Designing a minibinder against a Pseudomonas DUF695 domain-containing protein

Target sequence: MSLELHLEADKRLTTALLGRLLEGLAGAEMAPASGGLQATFPSGLSLDNEDSNLEPEIRAEDRKGCDFAVGLRCYLRIKGPEPEGHSALDDLRRLLDSIAQNSEALFILSFQYESTLYWRDADGLHEA

Starting binder sequence: SFRELFQAFLEDFNAFKAEAERHRHHHHHHRRRFRRRRREHIERFKALLRLQREMRERAGGSQ

The predicted pose of the binder on its target:
Amino acid sequence: MSLELHLEADKRLTTALLGRLLEGLAGAEMAPASGGLQATFPSGLSLDNEDSNLEPEIRAEDRKGCDFAVGLRCYLRIKGPEPEGHSALDDLRRLLDSIAQNSEALFILSFQYESTLYWRDADGLHEA
Amino acid sequence: SFRELFQAFLEDFNAFKAEAERHRHHHHHHRRRFRRRRREHIERFKALLRLQREMRERAGGSQ
Repeated sequence: MSLELHLEADKRLTTALLGRLLEGLAGAEMAPASGGLQATFPSGLSLDNEDSNLEPEIRAEDRKGCDFAVGLRCYLRIKGPEPEGHSALDDLRRLLDSIAQNSEALFILSFQYESTLYWRDADGLHEA
Repeated sequence: SFRELFQAFLEDFNAFKAEAERHRHHHHHHRRRFRRRRREHIERFKALLRLQREMRERAGGSQ
């Protein structure tokens, strides 16, 4: 059982770029995956992406005015308990900051496509 | 501490999900109650995110 989050980004965030950014984050461990991306953090945060046919419409119900075509989706999970000295929410924020600092990708991060927690538009990265 | 608050939330949320799964096929009154409780957990999570942000900003603005 875990807390489940969904990242939806436009085509500017490719799996290749995301993989490079994850490799640059402290503690992230990449797993071999055919056709996709898998990463875990000691904090209990994990990310999965499959290279598959995507529906371009944003699934998040609270879009915050975002209207980009989705080119990448990731499934994130936070599984407790957090080991001492680690924070899944900090790792999540560092990942989103890295995407925003190293690309012009537009994205939305939501709790189960219902409640939007973070989004990035032309004006920058926003928190709900 | 924040870590303790977040851990307590995760435990409560995981217990709620397990309870909701066991009652998935029940009467609509149960489904409405579970939807309301689910919204309450979401709001608690959002409040924890805001608290973390405020703690981060306070630590960074101490000059």

All structures and binding outcomes here are computed predictions, not measurements.

Variant 1. Phe6Ser, Phe9Trp and Asn14Phe alter the binder's first helix. Phe6 lies against target Ile78, Glu82 and Leu89, Phe9 meets target Leu3, and Asn14 touches target Met1 and hydrogen-bonds to the Ser2 backbone. The variant ranks far lower than the starting design. Trp9 keeps the Leu3 contact, Phe14 rests on Met1 and Ser2 without the hydrogen bond, and Ser6 only grazes Glu82 and Leu89. Losing the ring at position 6 is a plausible cause, though the replacements cannot be separated.

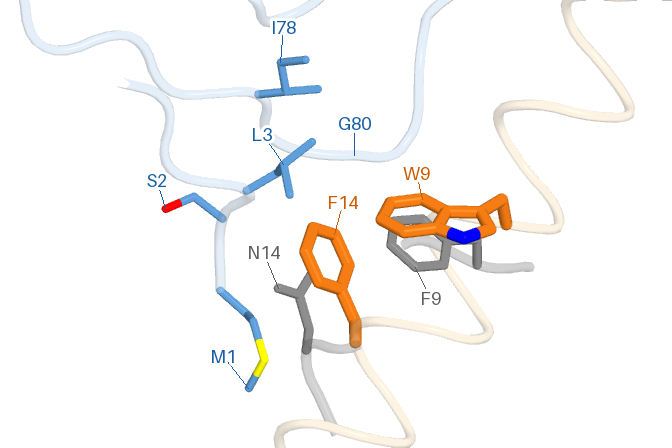
Asn14Phe and Phe9Trp near target Met1, Ser2 and Leu3, with old side chains gray, new ones orange and target residues blue. Each close-up shows one of several predicted models, with close polar atoms joined by dashes; the discussion ignores those that don't recur across predictions.

Variant 2. Arg3Ser, Phe6Gln and Gln7Val replace binder Arg3, which hydrogen-bonds to the backbone of target Glu82, along with the Phe6 ring and Gln7, which touches target Pro81. This combination also ranks far lower, with no reliable placement on the target. Stripping a backbone bond and a hydrophobic anchor from the same region may be too much.

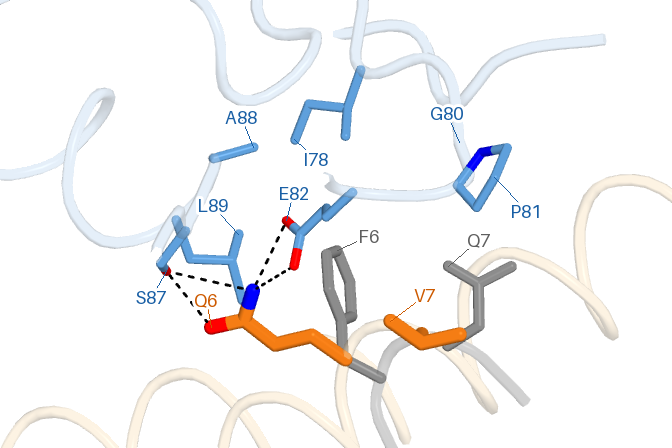
Phe6Gln and Gln7Val with target Ile78, Pro81, Glu82 and Leu89.

Variant 3. Phe2Tyr adds a hydroxyl to a ring in the binder's first helix that rests against Leu89, on a target helix. The result is a lower rank. Tyr2 still meets Leu89, so the contacts do not explain the drop.

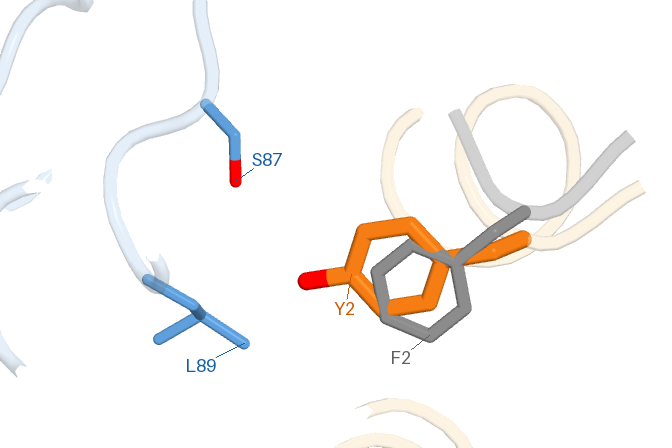
Phe2Tyr beside target Ser87 and Leu89.

Variant 4. Leu10Lys puts a charge midway along the binder's first helix, where leucine contacts target Ile78. The rank hardly moves. Lys10 lies along target Leu3 and hydrogen-bonds to the Gly80 backbone, which may make up for the lost Ile78 contact.

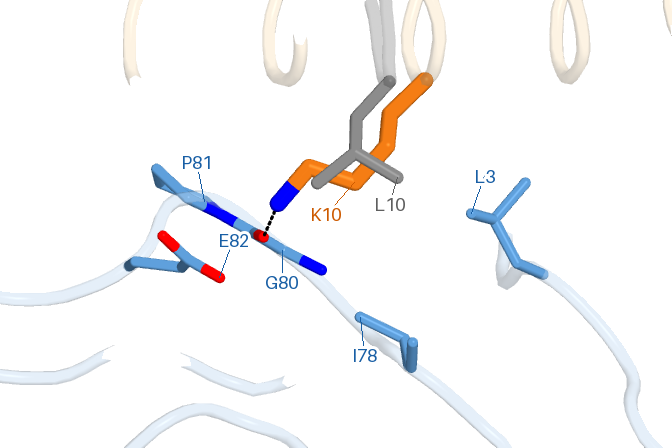
Leu10Lys with target Leu3, Ile78 and Gly80.

Variant 5. Ile42Val trims a residue in the binder's second helix that sits against Phe111, on a target strand. It ranks about level with the working design, still the starting sequence. Val42 also reaches Phe111, so the extra methyl group seems dispensable.

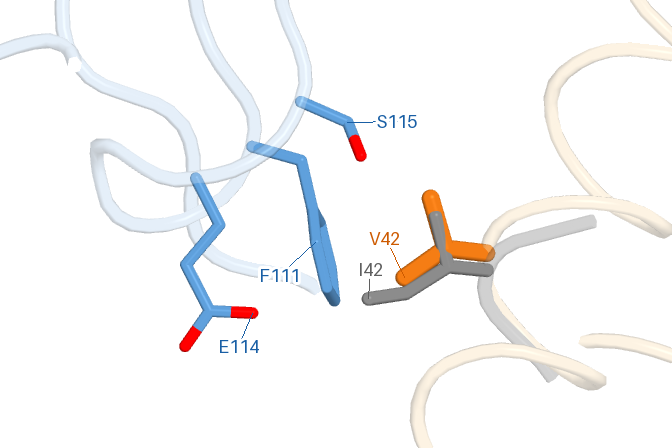
Ile42Val near target Phe111, Glu114 and Ser115.

Variant 6. Leu10Tyr exchanges the binder leucine next to target Ile78 for a polar aromatic residue. The ranking is essentially unchanged. Tyr10 hydrogen-bonds to the backbones of target Met1 and Gly80 and contacts Ser2, Leu3 and Lys79. Meanwhile binder Lys17 loses its salt bridge to target Glu4, and binder Phe45 leaves Leu3, so gains and losses may cancel.

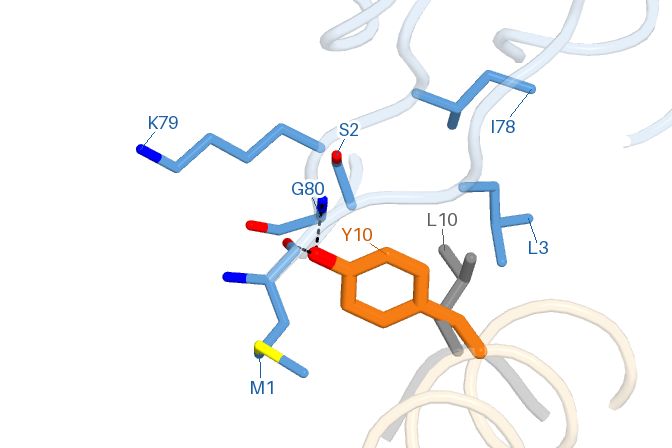
Leu10Tyr among target Met1, Leu3, Ile78 and Gly80.

Variant 7. Arg38His, Ile42Val and Phe45Trp all fall in the binder's second helix. Arg38 hydrogen-bonds to target Gln112 and pairs with Glu114, Ile42 meets target Phe111, and Phe45 contacts target Leu3, Leu89 and Leu117. The variant falls far below the working design, and its binding position is uncertain. Since Val42 is tolerated alone, suspicion falls on crowding by tryptophan or on the lost arginine charge.

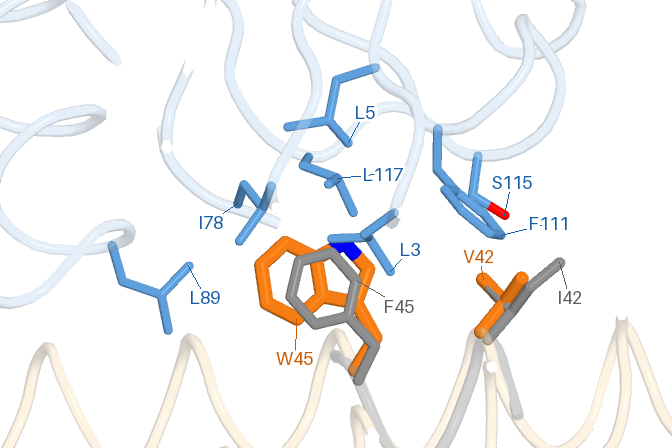
Phe45Trp and Ile42Val with target Leu3, Leu89, Phe111 and Leu117.

Variant 8. Phe2Trp, Gln7Asn and Ala18Gly change first-helix binder residues that touch target Leu89, Pro81 and, faintly, Met1, respectively. Together they rank lower. Trp2 stays on Leu89, and Asn7 gains a hydrogen bond to the target Glu82 backbone while binder Arg3 loses its own. The bulkier ring or glycine's poor helix propensity could be responsible.

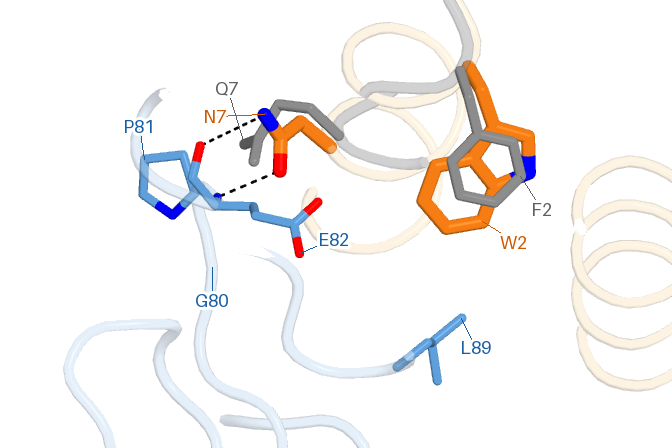
Gln7Asn and Phe2Trp near target Pro81, Glu82 and Leu89.

Variant 9. Arg39Tyr replaces a second-helix binder residue that only brushes target Ser115. The variant ranks about the same. Tyr39 makes no lasting contact with the target, suggesting that this position contributes little.

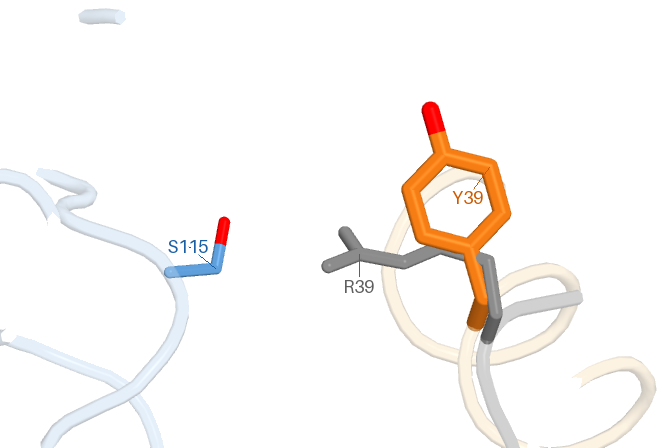
Arg39Tyr near target Ser115.

Variant 10. Leu49Ala shrinks a second-helix binder residue that contacts target Leu89 and Leu117. The rank drops. Ala49 retains only Leu89, and binder Arg56 loses its salt bridge to target Glu127. A methyl group is probably too small to fill this hydrophobic space.

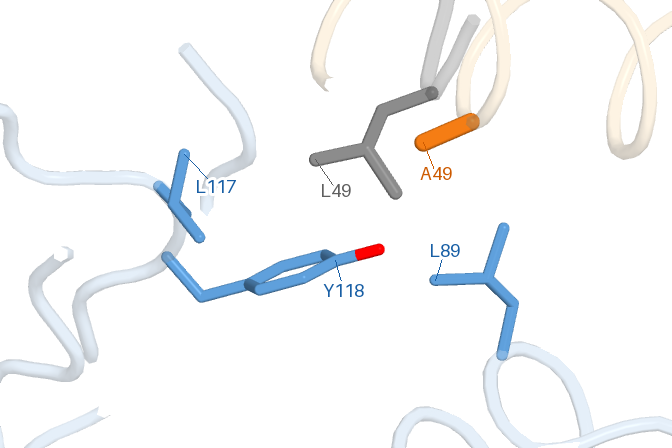
Leu49Ala with target Leu89, Leu117 and Tyr118.

Variant 11. Asn14Glu, Arg38His and Phe45Leu alter the binder residues that bond to the target Ser2 backbone, pair with target Glu114 and sit among target Leu3, Leu89 and Leu117, respectively. This set ranks lower. Glu14 loses the backbone bond, His38 hydrogen-bonds to target Gln112 and Glu114 without a salt bridge, and Leu45 meets target Leu3 and Phe111. Weaker polar pairing may be the cost, but no replacement is isolated.

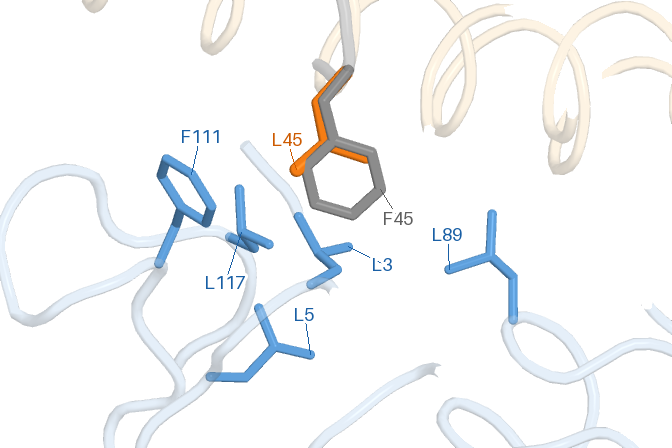
Phe45Leu among target Leu3, Leu89, Phe111 and Leu117.

Variant 12. Gln7Asn shortens the binder amide beside Pro81, in a target loop. It ranks higher and is carried into the working design. Asn7 keeps Pro81, touches target Glu82 and hydrogen-bonds to its backbone. Binder Arg3 now retains its own backbone bond and also lies along target Glu82, Pro83 and Glu84. The shorter amide seems well spaced for this loop, which points to the other replacements as the trouble in variant 8.

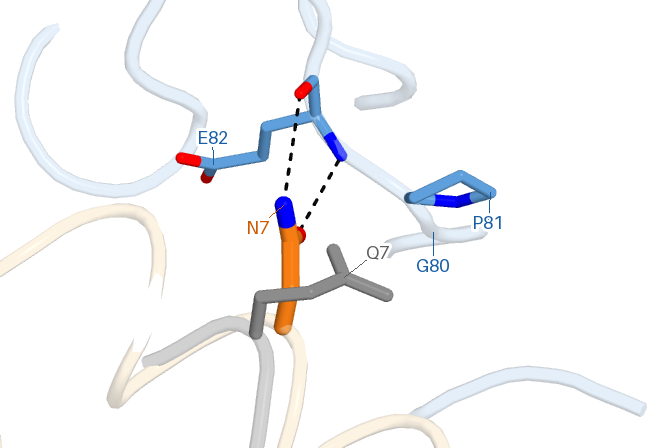
Gln7Asn beside target Gly80, Pro81 and Glu82.

Variant 13. Arg3Tyr, Phe6Glu and Leu10Met replace the binder's arginine along the target Glu82 loop, its ring against target Ile78, Glu82 and Leu89, and its leucine on target Leu3 and Ile78. The variant ranks far lower and finds no dependable binding position. Removing a positive charge and adding a negative one beside an acidic loop is probably unfavorable, as is losing the Phe6 ring.

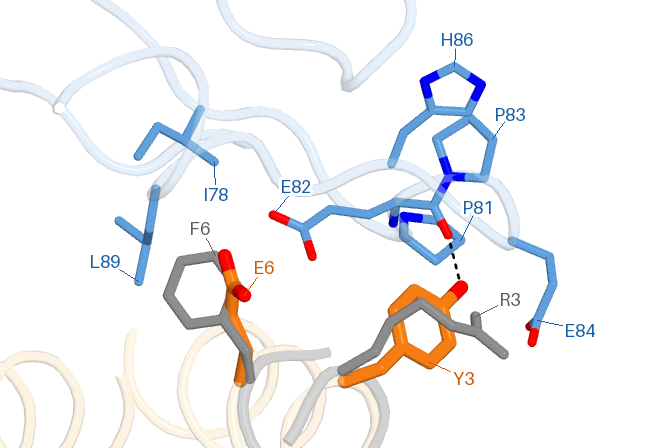
Arg3Tyr and Phe6Glu with target Ile78, Glu82, Glu84 and Leu89.

Variant 14. Phe6His puts a smaller, polar ring where the binder meets target Ile78, Glu82 and Leu89. A lower rank follows. His6 hydrogen-bonds to Glu82 and keeps Leu89 but misses Ile78, while binder Phe45 loses target Leu5 and Phe111. This single replacement suggests that hydrophobic filling is worth more here than an added hydrogen bond.

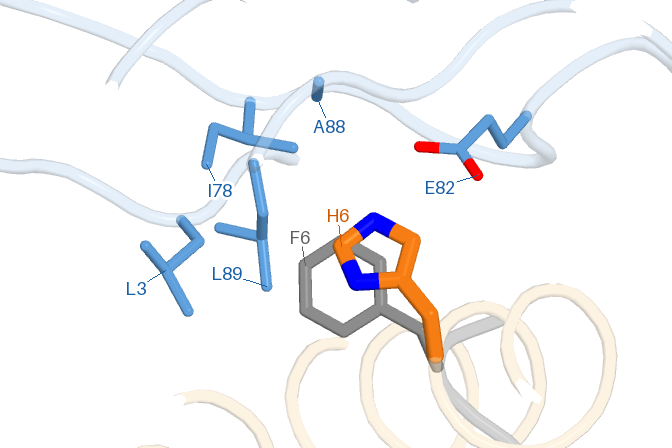
Phe6His with target Ile78, Glu82 and Leu89.

Variant 15. Ile42Val, Leu49Val and Gln52Thr shorten side chains along the binder's second helix. Ile42 meets target Phe111, Leu49 meets target Leu89 and Leu117, and Gln52 touches Leu89 and hydrogen-bonds to target Ser87 and Asp90. The variant ranks higher, and all three replacements join the working design. Val42 keeps Phe111, Val49 contacts Leu89 and target Tyr118, and Thr52 keeps Leu89 without the hydrogen bonds. Compact, branched side chains may seat the helix better, although none can be credited individually.

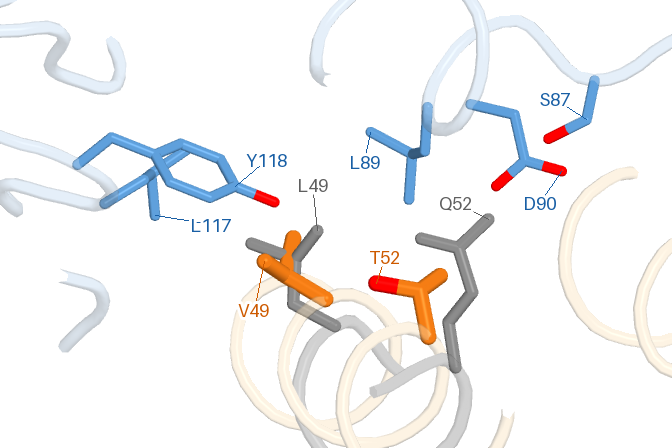
Leu49Val and Gln52Thr near target Leu89, Asp90, Leu117 and Tyr118.

Variant 16. Phe13Leu, Arg38Lys and Gly60Leu change the binder's first-helix ring against target Leu3 and Phe111, its arginine bonded to target Gln112 and Glu114, and a glycine away from the interface. The combination ranks lower. Leu13 reaches only Leu3, Lys38 keeps only the Glu114 salt bridge, and Leu60 remains clear of the target. Reduced coverage of Phe111 is a possible explanation, though not an isolated one.

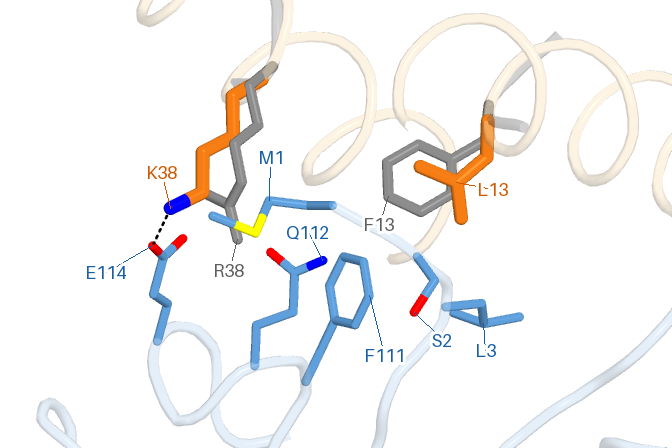
Arg38Lys and Phe13Leu with target Leu3, Phe111, Gln112 and Glu114.

Variant 17. Arg3Ile, Lys17Ala and Arg38Glu remove positive charges from the binder. Arg3 bonds to the target Glu82 backbone, Lys17 to target Glu4 and the Ser2 backbone, and Arg38 to target Gln112 and Glu114. The rank goes down. Ile3 lies against target Glu82, Gly85 and His86, Ala17 touches target Met1, and Glu38 scarcely reaches Gln112. These residues lose their hydrogen bonds and salt bridges, probably leaving a poorer match to an acidic surface.

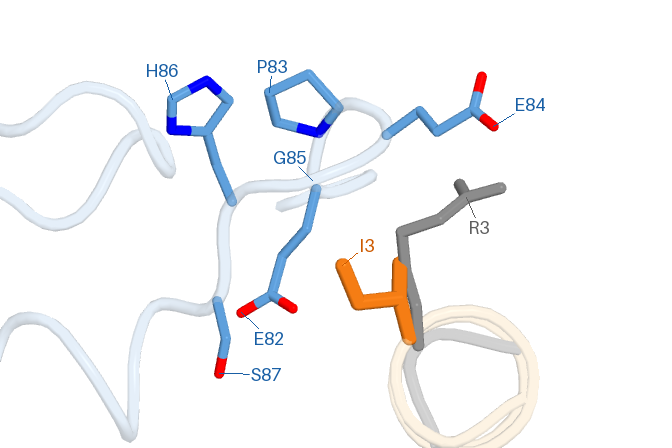
Arg3Ile beside target Glu82, Glu84, Gly85 and His86.

Variant 18. Arg38Lys, Phe45Leu and Met55Leu revisit the binder's second helix. Arg38 bonds to target Gln112 and Glu114, Phe45 contacts target Leu3, Leu5, Leu89, Phe111 and Leu117, and Met55 has no persistent target partner. There is no appreciable change in rank. Lys38 keeps both bonds and touches Phe111, Leu45 retains Leu3 and Leu117, and Leu55 stays off the target. New salt bridges, from binder Arg53 to target Glu127 and binder Arg56 to target Asp90, may offset the reduced packing.

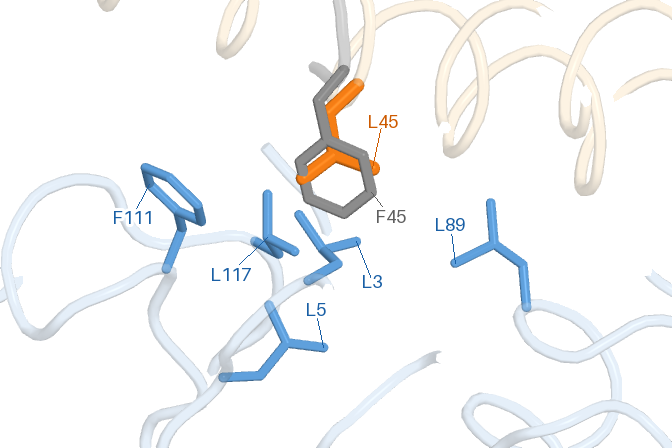
Phe45Leu with target Leu3, Leu5, Leu89, Phe111 and Leu117.

Variant 19. Arg56Glu reverses a charge late in the binder's second helix, where arginine pairs with target Glu127 but also lies against the like-charged target Arg93. The variant ranks far lower. Glu56 forms no stable target contact, even with Arg93. The Glu127 pairing apparently outweighs any repulsion between the arginines, and glutamate may itself be repelled by Glu127.

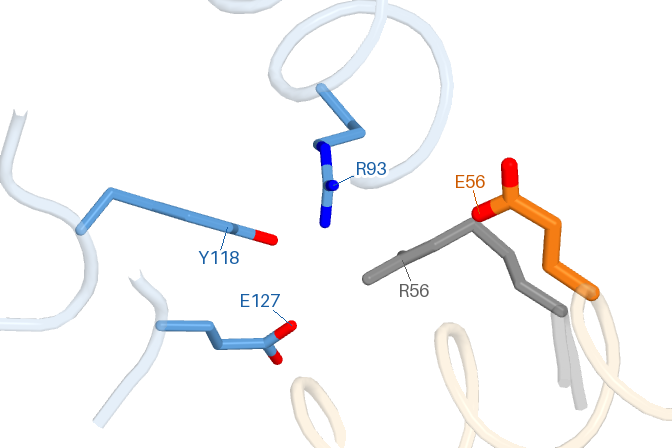
Arg56Glu near target Arg93, Tyr118 and Glu127.

The best design overall is variant 15, carrying Gln7Asn, Ile42Val, Leu49Val and Gln52Thr. It ranks far higher than the start, and its interface is predicted with confidence.

Final binder sequence: SFRELFNAFLEDFNAFKAEAERHRHHHHHHRRRFRRRRREHVERFKALVRLTREMRERAGGSQ

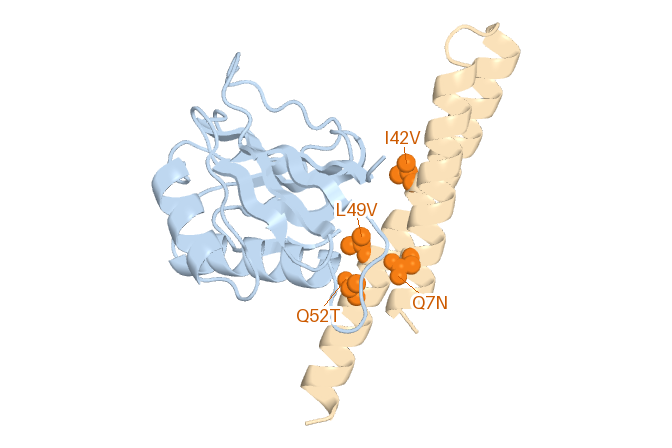
The final complex, with the target pale blue, the binder pale orange and side chains that differ from the start as orange spheres.

The predictions favor a hydrophobic center over target Leu3, Ile78, Leu89, Phe111 and Leu117. On the binder, phenylalanine is preferred at position 6, where every variant with a polar substitute ranks lower. Phe2 does better than tyrosine, and Phe13 is worth keeping on less direct evidence. Position 45 accepts phenylalanine or, in one combination, leucine. Position 49 appears to need more than alanine, and Val49 does well alongside Val42 and Thr52. Positions 10 and 39 tolerate quite different side chains.

Around that center, the predictions favor binder Asn7 and Arg3 reaching the backbone of target Glu82. They also favor positive binder residues facing target glutamates: Lys17 at Glu4, arginine or lysine at position 38 beside Glu114, and Arg56 at Glu127, which has the clearest support. The changes to avoid are polar residues at binder position 6, alanine at 49 and a negative charge at 56, with more tentative warnings against tryptophan at 2 or 45 and glutamate at 38.